The target was 2-C-methyl-D-erythritol 4-phosphate cytidylyltransferase from an unclassified *Paraburkholderia*, possibly a single domain of it, and the binder was a nanobody.

Target sequence: MTRRLFALIPCAGTGSRSGSALPKQYRTLAGRALLHYTLAAFDALSEFAQTLVVISPDDPHFDARRFSGLRFAVSRCGGASRQASVLTGLMQLVEFGATDADWVLVHDAAR

Starting nanobody, the first parent sequence: EVQLVESGGGVVQPGGSLRLSCVASRITYDLNLMAWYRQTPGNQRDWLATIDNGGRKNYADSVKGRFTVSRDNAKNTVYLQMNSLRPEDTALYYCRDFTYQYWGQGTLVTVSS

Here is the predicted structure of the unmutated complex.
């Protein structure tokens, strides 16, 4: 049995408030979205079998072209809270092969 | 609406090889993680392999070393090369898009003498 390590990044931005604040994972630092730096950190680690970003079903800000060259997966399965997005993200990982023997590191998109 | 169409299934002898294709059409977004699954009667779909946008591949233990996933992004196509086929590989094979959770309708592989 091969054990695998997955990263799960709940990124549904459910904290968007009246007044249309840009979710912090999409704010820029040095010309890149904050999410880019998180993805790049996991992409640099060869131990990870996959990095899954969970965004809201109707996220208007995500654009895969902003992250070209980085290896990751994205699913529009995010929920109303961070905890809901973590749960649906874990269920997605199971559906592409994660088992009880695998490890999942849950990491915020902008830290 | 994205449409995923698998092809390349058929009847093959044990030890033989097949190459499956999954073509995505009517795409309005960039494909990201794509996966292959298979299903036998009376069972849930089993995950086999994934390939992400950067070409990182992952395999189920049951097929590692025998199956290879690949992609041609210019053609919106994902492949599954299946070698050293066994009777237990007989199944309906599906591809899946993870961004919006689209599924193909499947292509049948039968491994028998």
């Amino acid at each position: 049995m091969t054990r695998r390590l997955f990263a799960l990044i709940p990124c549904a931005g459910t904290g968007s408030r009246s007044g249309s604040a840009l979710p912090k994972q999409y704010r820029t630092l040095a010309g890149r979205a904050l999410l880019h730096y998180t993805l790049a950190a996991f992409d640099a680690l060869s131990e990870f079998a996959q990095t899954l970003v969970v965004i809201s079903p109707d996220d208007p800000h995500f654009d895969a072209r902003r992250f070209s060259g980085l290896r990751f997966a994205v699913s529009r399965c995010g929920g109303a809270s961070r905890q809901a997005s973590v749960l649906t993200g874990l269920m997605q990982l199971v559906e592409f092969g994660a088992t009880d023997a695998d490890w999942v590191l849950v990491h915020d998109a902008a830290r | 609406e994205v449409q995923l169409v698998e092809s390349g299934g058929g009847v093959v002898q044990p030890g033989g090889s097949l190459r499956l294709s999954c073509v995505a059409s009517r795409i309005t977004y960039d494909l990201n993680l794509m996966a292959w699954y298979r299903q036998t009667p009376g069972n849930q779909r089993d995950w086999l392999a994934t390939i992400d946008n950067g070409g990182r591949k992952n395999y189920a233990d049951s097929v590692k070393g025998r199956f290879t996933v690949s992609r041609d992004n210019a053609k919106n196509t994902v492949y599954l090369q299946m070698n050293s086929l066994r009777p237990e590989d007989t199944a309906l094979y599906y591809c899946r898009d993870f961004t919006y959770q689209y599924w193909g309708q499947g292509t049948l592989v039968t491994v028998s003498s």

No laboratory measurement was made: the structures were computed, and each change was judged only by how a model rated the resulting interface. Residues are numbered sequentially along each chain.

The first variant carried N32V, in CDR1 of the nanobody. It was computed to be favorable. The N32 side chain had hydrogen-bonded to the backbone of target residues F72 and V74, and had also touched A73. V32 gave up those hydrogen bonds but lay against F72, A73 and V74, all nonpolar, which probably suited it better than asparagine. Binder residue R56 also gained a hydrogen bond to Q50. V32 was carried forward into the parent sequence.

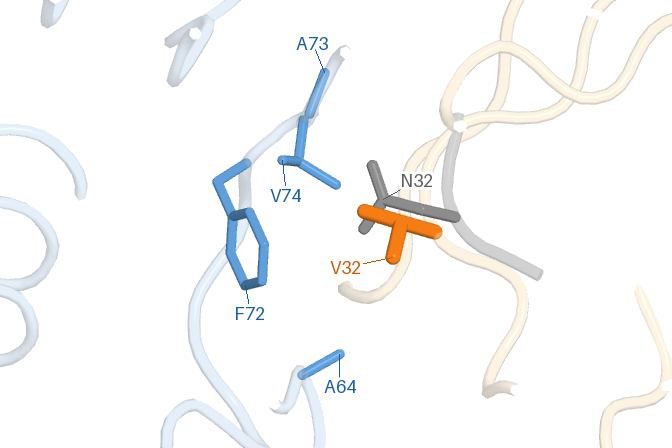
Close-up of N32V, with the old side chain in gray, the new one in orange, and target residues A64, F72, A73 and V74 in blue. Throughout, dashed lines are the polar contacts of just the one model drawn; the description keeps to bonds found in a majority of the models.

The next variant, R96Y, replaced a positively charged residue in CDR3 with an aromatic one. The modelled interface deteriorated badly. R96 had formed a salt bridge with E95 of the target, whereas Y96 made only marginal contact with Q92. Elsewhere, binder residue Y37 gained a hydrogen bond to E95, and N53 gained one to the backbone of F67. These did not make up the difference, perhaps because the charge of E95 was no longer balanced. The parent sequence kept R96.

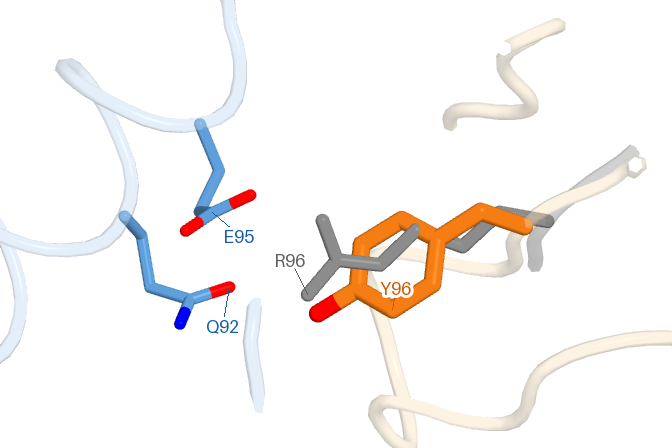
Close-up of R96Y, with target residues Q92 and E95.

Three changes were then combined: R56Y and N58D in CDR2, and F98D in CDR3. The result was a large predicted loss. In the parent sequence, the R56 side chain hydrogen-bonded to Q50 and to the backbone of F48, A49 and R71, N58 hydrogen-bonded to the backbone of A49, and F98 lay against Q92 and F96. The variant could not be placed reliably, so its own contacts cannot be read. A negative charge at position 98, beside the ring of F96, was a likely burden, but the three effects cannot be separated. None was kept.

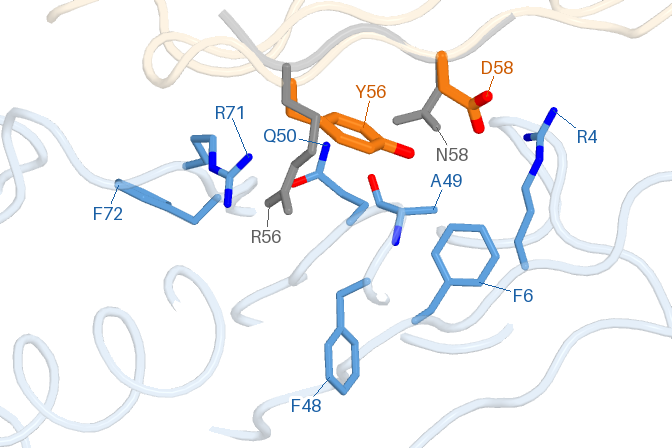
Close-up of R56Y and N58D, laid onto the earlier design's pose, with target residues including R4, A49, Q50 and R71.

Another triple variant joined D30G in CDR1, N58Y in CDR2 and Y100W in CDR3. It too was computed to be strongly unfavorable. D30 had formed a salt bridge with R65 of the target, although it also sat near the like-charged D63. N58 had bonded to the backbone of A49, and Y100 had both hydrogen-bonded to R76 and rested against it. Glycine has no side chain with which to keep the bridge to R65, which may have contributed. With no trustworthy placement of the variant, the blame cannot be divided, and the parent sequence stood.

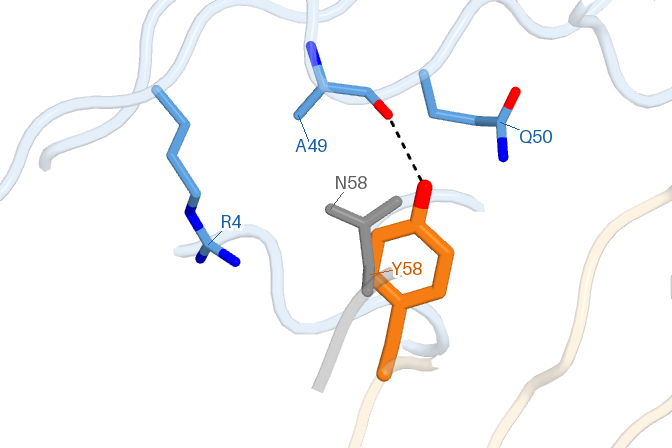
Close-up of N58Y, with target residues R4, A49 and Q50.

G54R, in CDR2, was tested alone, and a large predicted loss followed. G54 had made only slight contact with L70 and R71, while R54 formed a new salt bridge with D43 of the target. Yet other contacts disappeared: D30 with R65, V32 with V74, and L33 with F96. The long, charged side chain may have gained its bridge at the expense of the nonpolar contacts made by CDR1. Glycine was retained.

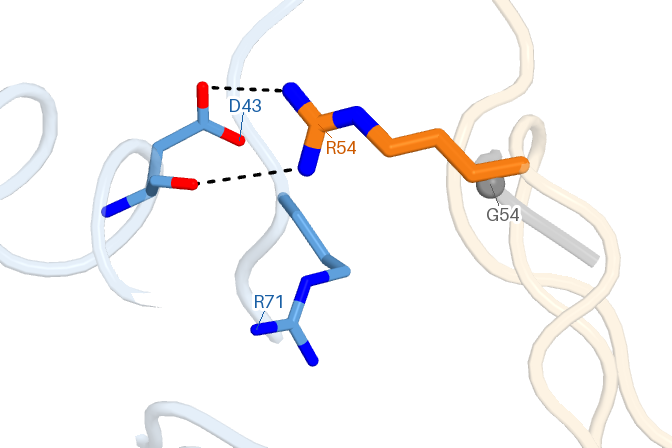
Close-up of G54R, with the old binder laid onto the new pose and target residues D43 and R71.

The following variant combined D30K and V32L in CDR1 with N58L in CDR2. The modelled interface deteriorated sharply. Neither K30 nor L32 held a stable contact with the target, and L58 only grazed R4 and F96 where N58 had bonded to the backbone of A49. D52 also lost its hydrogen bond to Q50 and its contact with R71. D30K reversed the charge that had paired with R65, a plausible source of repulsion, but the trial does not show how much each change mattered. The parent sequence was unchanged.

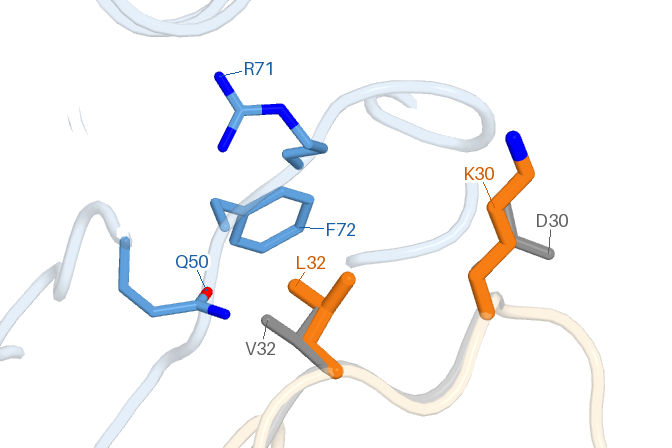
Close-up of V32L and D30K, with the old binder laid onto the new pose and target residues Q50, R71 and F72.

Y59R changed a CDR2 residue at the margin of the interface. It was computed to be neutral, with no clear movement either way. Y59 had scarcely met R4 of the target, and R59 found no lasting partner. A position with so little contact probably had little influence, even on a change from an aromatic to a charged side chain. Y59 stayed.

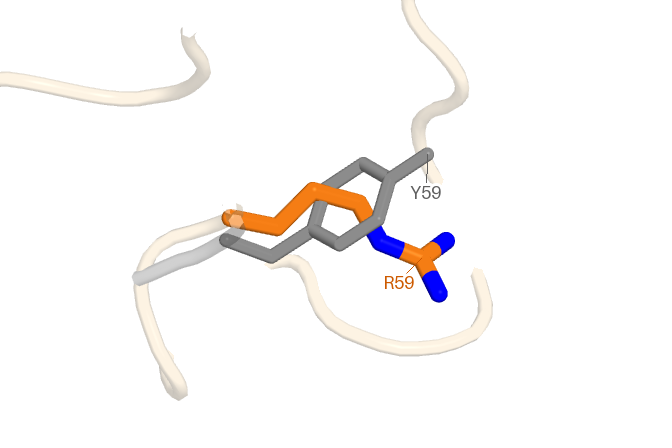
Close-up of Y59R, with no target residue near enough to be drawn.

T99I exchanged a polar CDR3 residue for a nonpolar one. This brought a predicted loss. The listed contacts do not explain it: I99 kept the threonine's contacts with V74 and R76 and its backbone-to-backbone hydrogen bond with R76. There were even small additions, as binder residue A35 met F96 and F98 met L52. The parent sequence retained T99.

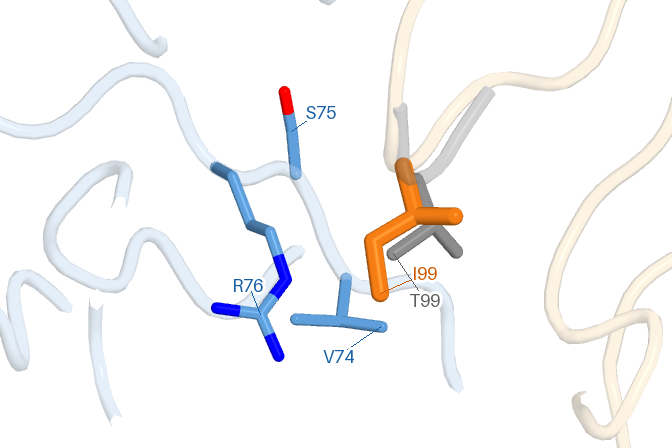
Close-up of T99I, with target residues V74, S75 and R76.

F98W enlarged an aromatic side chain in CDR3. The modelled interface deteriorated greatly. F98 had touched Q92 and F96; W98 kept F96 but exchanged Q92 for Q50. At the same time, V32 lost V74, and D52 lost both its hydrogen bond to Q50 and its contact with R71. Tryptophan was perhaps too large for this site, disturbing neighboring parts of the interface. Phenylalanine remained.

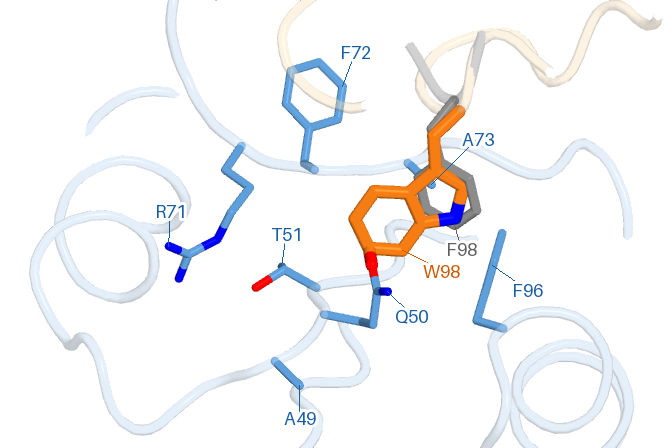
Close-up of F98W, with the old binder laid onto the new pose and target residues including Q50, R71, A73 and F96.

F98Y kept the ring at that position but added a hydroxyl group, and was computed to be unfavorable, by a smaller margin than F98W. On contacts alone it looked richer: Y98 still met Q92 and F96, added S75, and hydrogen-bonded to Q92 and to the backbone of Q92 and L93. Against this, D30 lost its contact with R65. The added polar group may have fitted poorly beside F96, so that extra hydrogen bonds did not amount to a better interface. F98 was kept again.

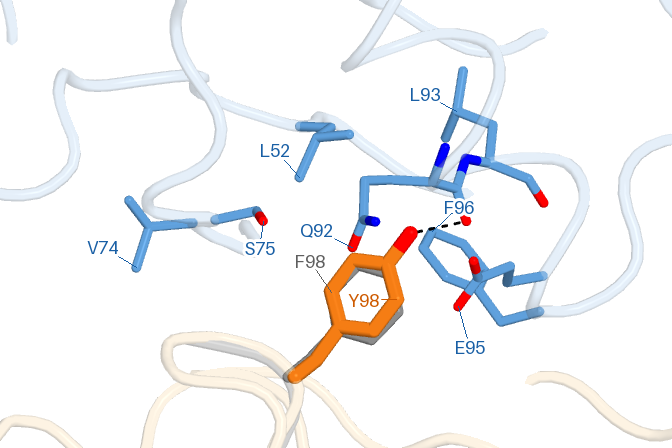
Close-up of F98Y, with target residues including S75, Q92, L93 and F96.

Three changes came together in the next variant: L33F in CDR1, and F98L and Q101H in CDR3. Together they gave a predicted gain. F33 touched A73 and F96, as L33 had. L98 kept F96 but lost Q92, while its backbone hydrogen-bonded to S75. H101 retained the hydrogen bond to S75 but not the one to Q92. G54 gained a backbone-to-backbone hydrogen bond with L70, although V32 lost F72 and A73, and Y37 lost its bond to the backbone of E95. A larger side chain at 33 and a smaller one at 98 may have shared the space near F96 better, but no single change can claim the credit. All three entered the parent sequence.

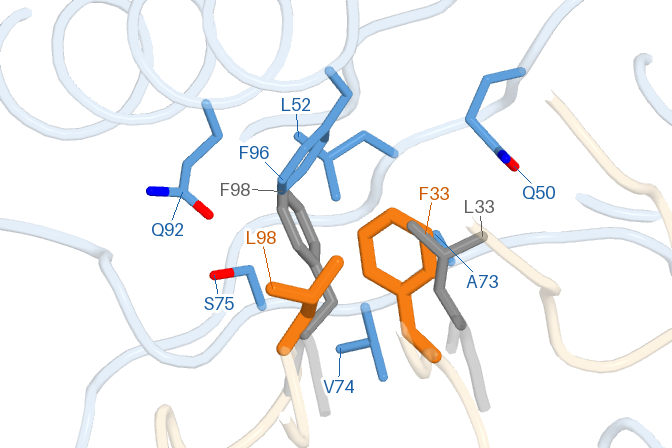
Close-up of F98L and L33F, with target residues including A73, S75, Q92 and F96.

R56I, in CDR2, was a predicted loss. R56 had hydrogen-bonded through its side chain to the backbone of F48 and R71, and had also touched A49 and Q50. I56 kept only a contact with R71. The change removed a positive charge lying close to that of R71, and D52 and N58 each gained a hydrogen bond to Q50, yet the balance was still unfavorable. Isoleucine's side chain cannot form hydrogen bonds, which probably outweighed the relief. R56 was retained.

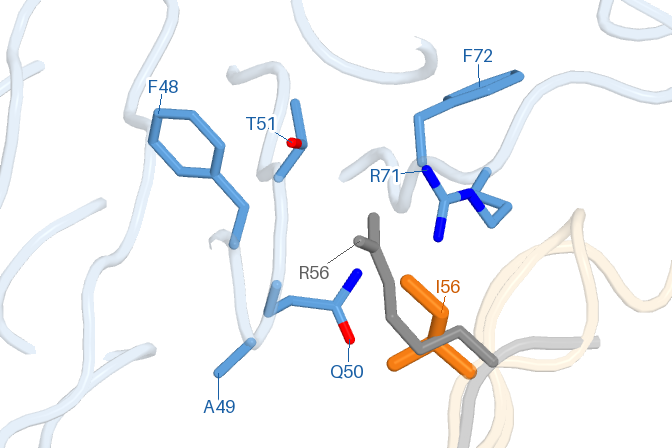
Close-up of R56I, with target residues including F48, A49, Q50 and R71.

G54E and R56K in CDR2 were next joined with Y100N in CDR3. This combination was computed to be highly unfavorable. It replaced a glycine whose backbone bonded with that of L70, the arginine that reached the backbone of F48 and R71, and a tyrosine that hydrogen-bonded to R76 and lay against it. Asparagine lacks the aromatic ring that had met R76, one possible weakness. The model gave no dependable arrangement, however, and the three contributions remain entangled. The parent sequence was left as it was.

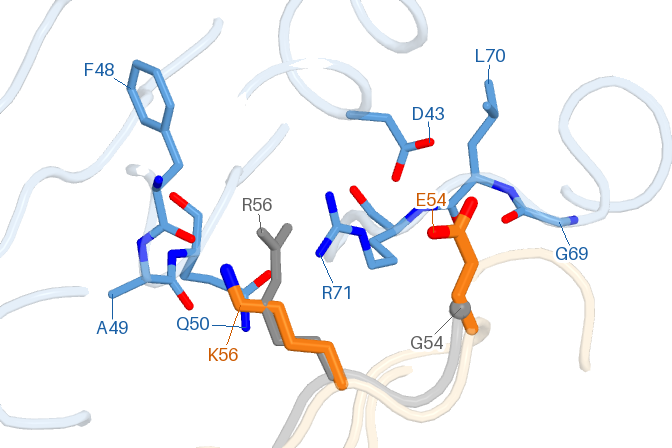
Close-up of R56K and G54E, laid onto the earlier design's pose, with target residues including D43, F48, L70 and R71.

N58D, in CDR2, was tried by itself, and the modelled interface deteriorated. The side chain of N58 had hydrogen-bonded to the backbone of A49; D58 instead formed a salt bridge with R4 of the target. Nearby, T50 lost F96, and D52 lost Q50 and A73. The new charge pair may have come at the cost of these neighboring contacts. N58 stayed.

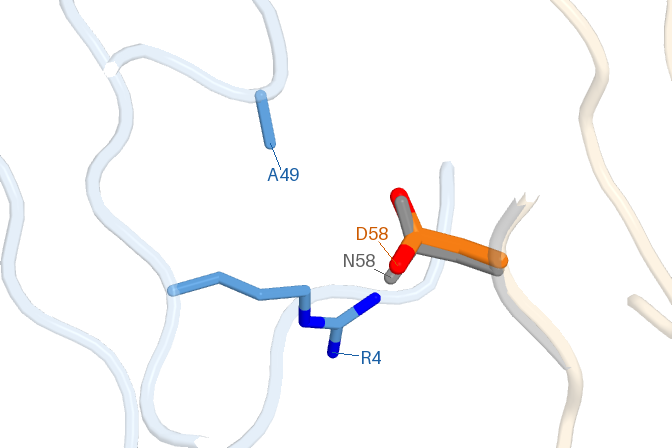
Close-up of N58D, with the old binder laid onto the new pose and target residues R4 and A49.

Another variant combined R56S in CDR2 with Y100Q and H101T in CDR3, and produced a large predicted loss. The nanobody settled in a different pose. S56 had no steady partner, Q100 made only faint contact with F62 and A64, and T101 came only slightly near V74 and F96. The earlier bonds of R56, of Y100 to R76 and of H101 to S75 were all gone. Serine is much shorter than arginine and may have been unable to reach the same partners, but the shared outcome cannot be assigned to any one change. None was carried forward.

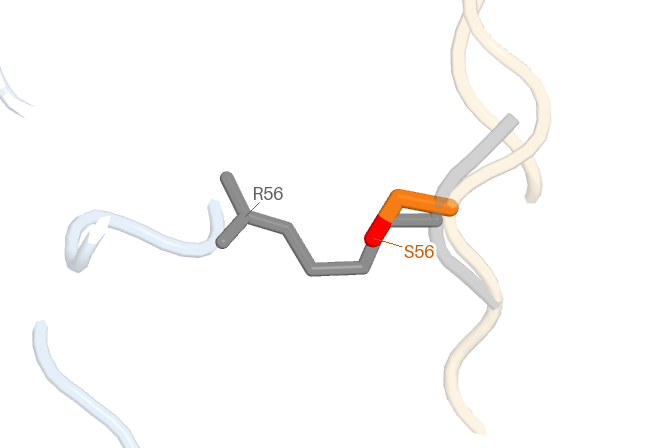
Close-up of R56S, with the old binder laid onto the new pose and no target residue near enough to be drawn.

F33I tested the CDR1 phenylalanine on its own. It was computed to be strongly unfavorable. F33 had lain against A73 and F96 of the target, but I33 could not be placed with confidence, so no replacement contacts can be compared. The result suggests that an aromatic ring was valuable beside F96, and that being nonpolar was not enough. The parent sequence kept F33.

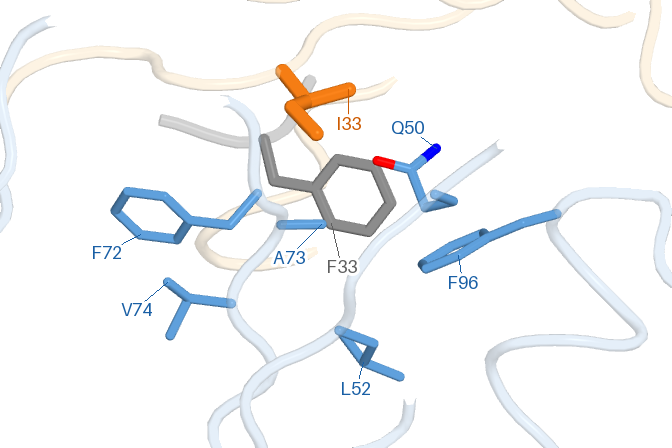
Close-up of F33I, with target residues including L52, A73, V74 and F96.

V32L, which had appeared earlier in a combination, was now tried alone in the newer parent sequence. This time it was a predicted gain. V32 had touched only V74, while L32 met both A64 and V74. Y37 also regained its hydrogen bond to the backbone of E95, although R56 lost its contact with Q50. The larger nonpolar side chain probably covered more of this nonpolar patch. L32 joined the parent sequence.

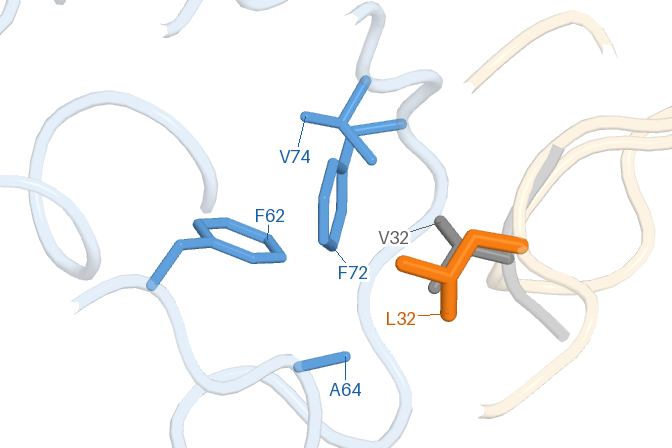
Close-up of V32L, with target residues F62, A64, F72 and V74.

D52M exchanged a negatively charged CDR2 residue for a nonpolar one. The modelled interface worsened severely. D52 had hydrogen-bonded to the backbone of F72 and touched Q50, R71, F72 and A73. M52 had no reliable placement, so its contacts are unknown. Losing a negative charge next to the positively charged R71 is a likely part of the explanation. D52 was retained.

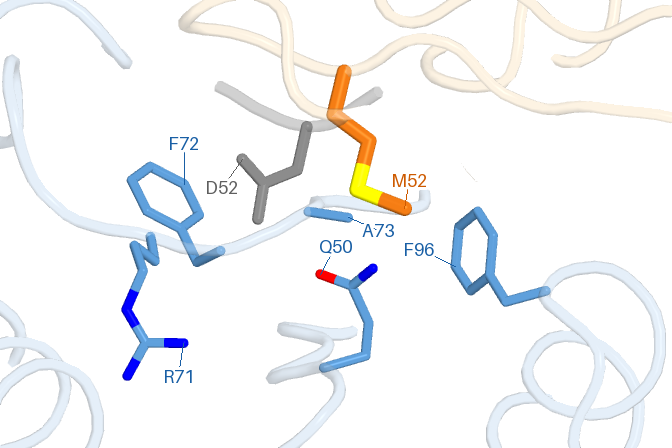
Close-up of D52M, with target residues Q50, R71, F72, A73 and F96.

The next variant united L32Y in CDR1 with R96K and H101Y in CDR3, and was computed to be very unfavorable. Y32 kept A64 but lost V74. K96 preserved the salt bridge with E95, so loss of that bridge cannot explain the result. Y101 gave up its hydrogen bond to S75 and touched C77 and Q92 instead. Tyrosine's polar hydroxyl may have suited the nonpolar surroundings of position 32 poorly, but the trial does not separate the three changes. The parent sequence was unchanged.

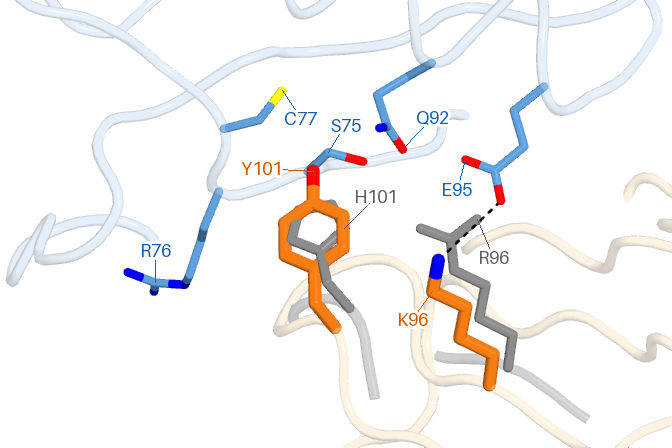
Close-up of H101Y and R96K, with target residues including S75, C77, Q92 and E95.

The best design was therefore the parent sequence carrying N32L, L33F, F98L and Q101H relative to the start, a large predicted gain overall.

Final nanobody sequence: EVQLVESGGGVVQPGGSLRLSCVASRITYDLLFMAWYRQTPGNQRDWLATIDNGGRKNYADSVKGRFTVSRDNAKNTVYLQMNSLRPEDTALYYCRDLTYHYWGQGTLVTVSS

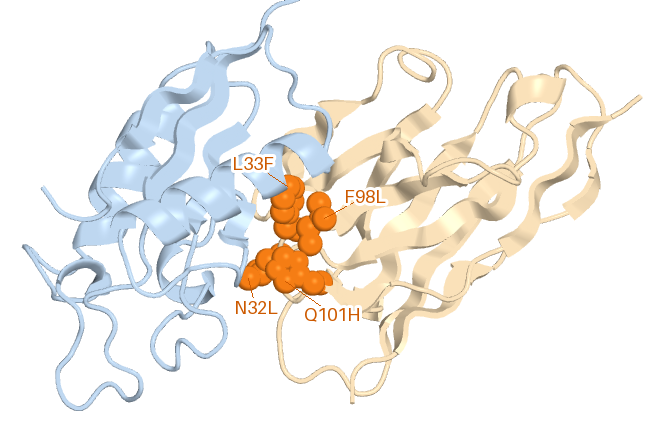
The whole final complex, with the target in pale blue, the nanobody in pale orange, and the side chains that differ from the start shown as orange spheres.

For this target, the predictions favor a nonpolar center framed by polar and charged contacts. At position 32, an aliphatic side chain facing A64 and V74 was preferred: valine improved on asparagine, and leucine on valine. Position 33 favored phenylalanine against A73 and F96, and isoleucine there was strongly disfavored. Position 98 appeared to want a nonpolar side chain of modest size. Tryptophan and tyrosine both lost ground to phenylalanine, while leucine was accepted only alongside two other changes.

Around that center, D52 is best kept beside R71, N58 where it can bond to the backbone of A49, and R56 where it can reach the backbone of F48 and R71. R96 should be kept opposite E95; whether lysine could replace it is unresolved. G54 is best left without a side chain, since arginine was costly there even with a new salt bridge. T99 is also best kept, though the contacts do not say why. Y100, which meets R76, was changed only in combinations that failed, so its importance is likely but unproven. The same doubt applies to D30 and to the choice of histidine at 101. Y59 seems free to vary, at least to arginine.

What the predictions advise against is bulk or added polarity at 98, loss of the ring at 33, and trading established contacts for a single new charge pair. A new salt bridge or extra hydrogen bonds did not ensure a better predicted interface.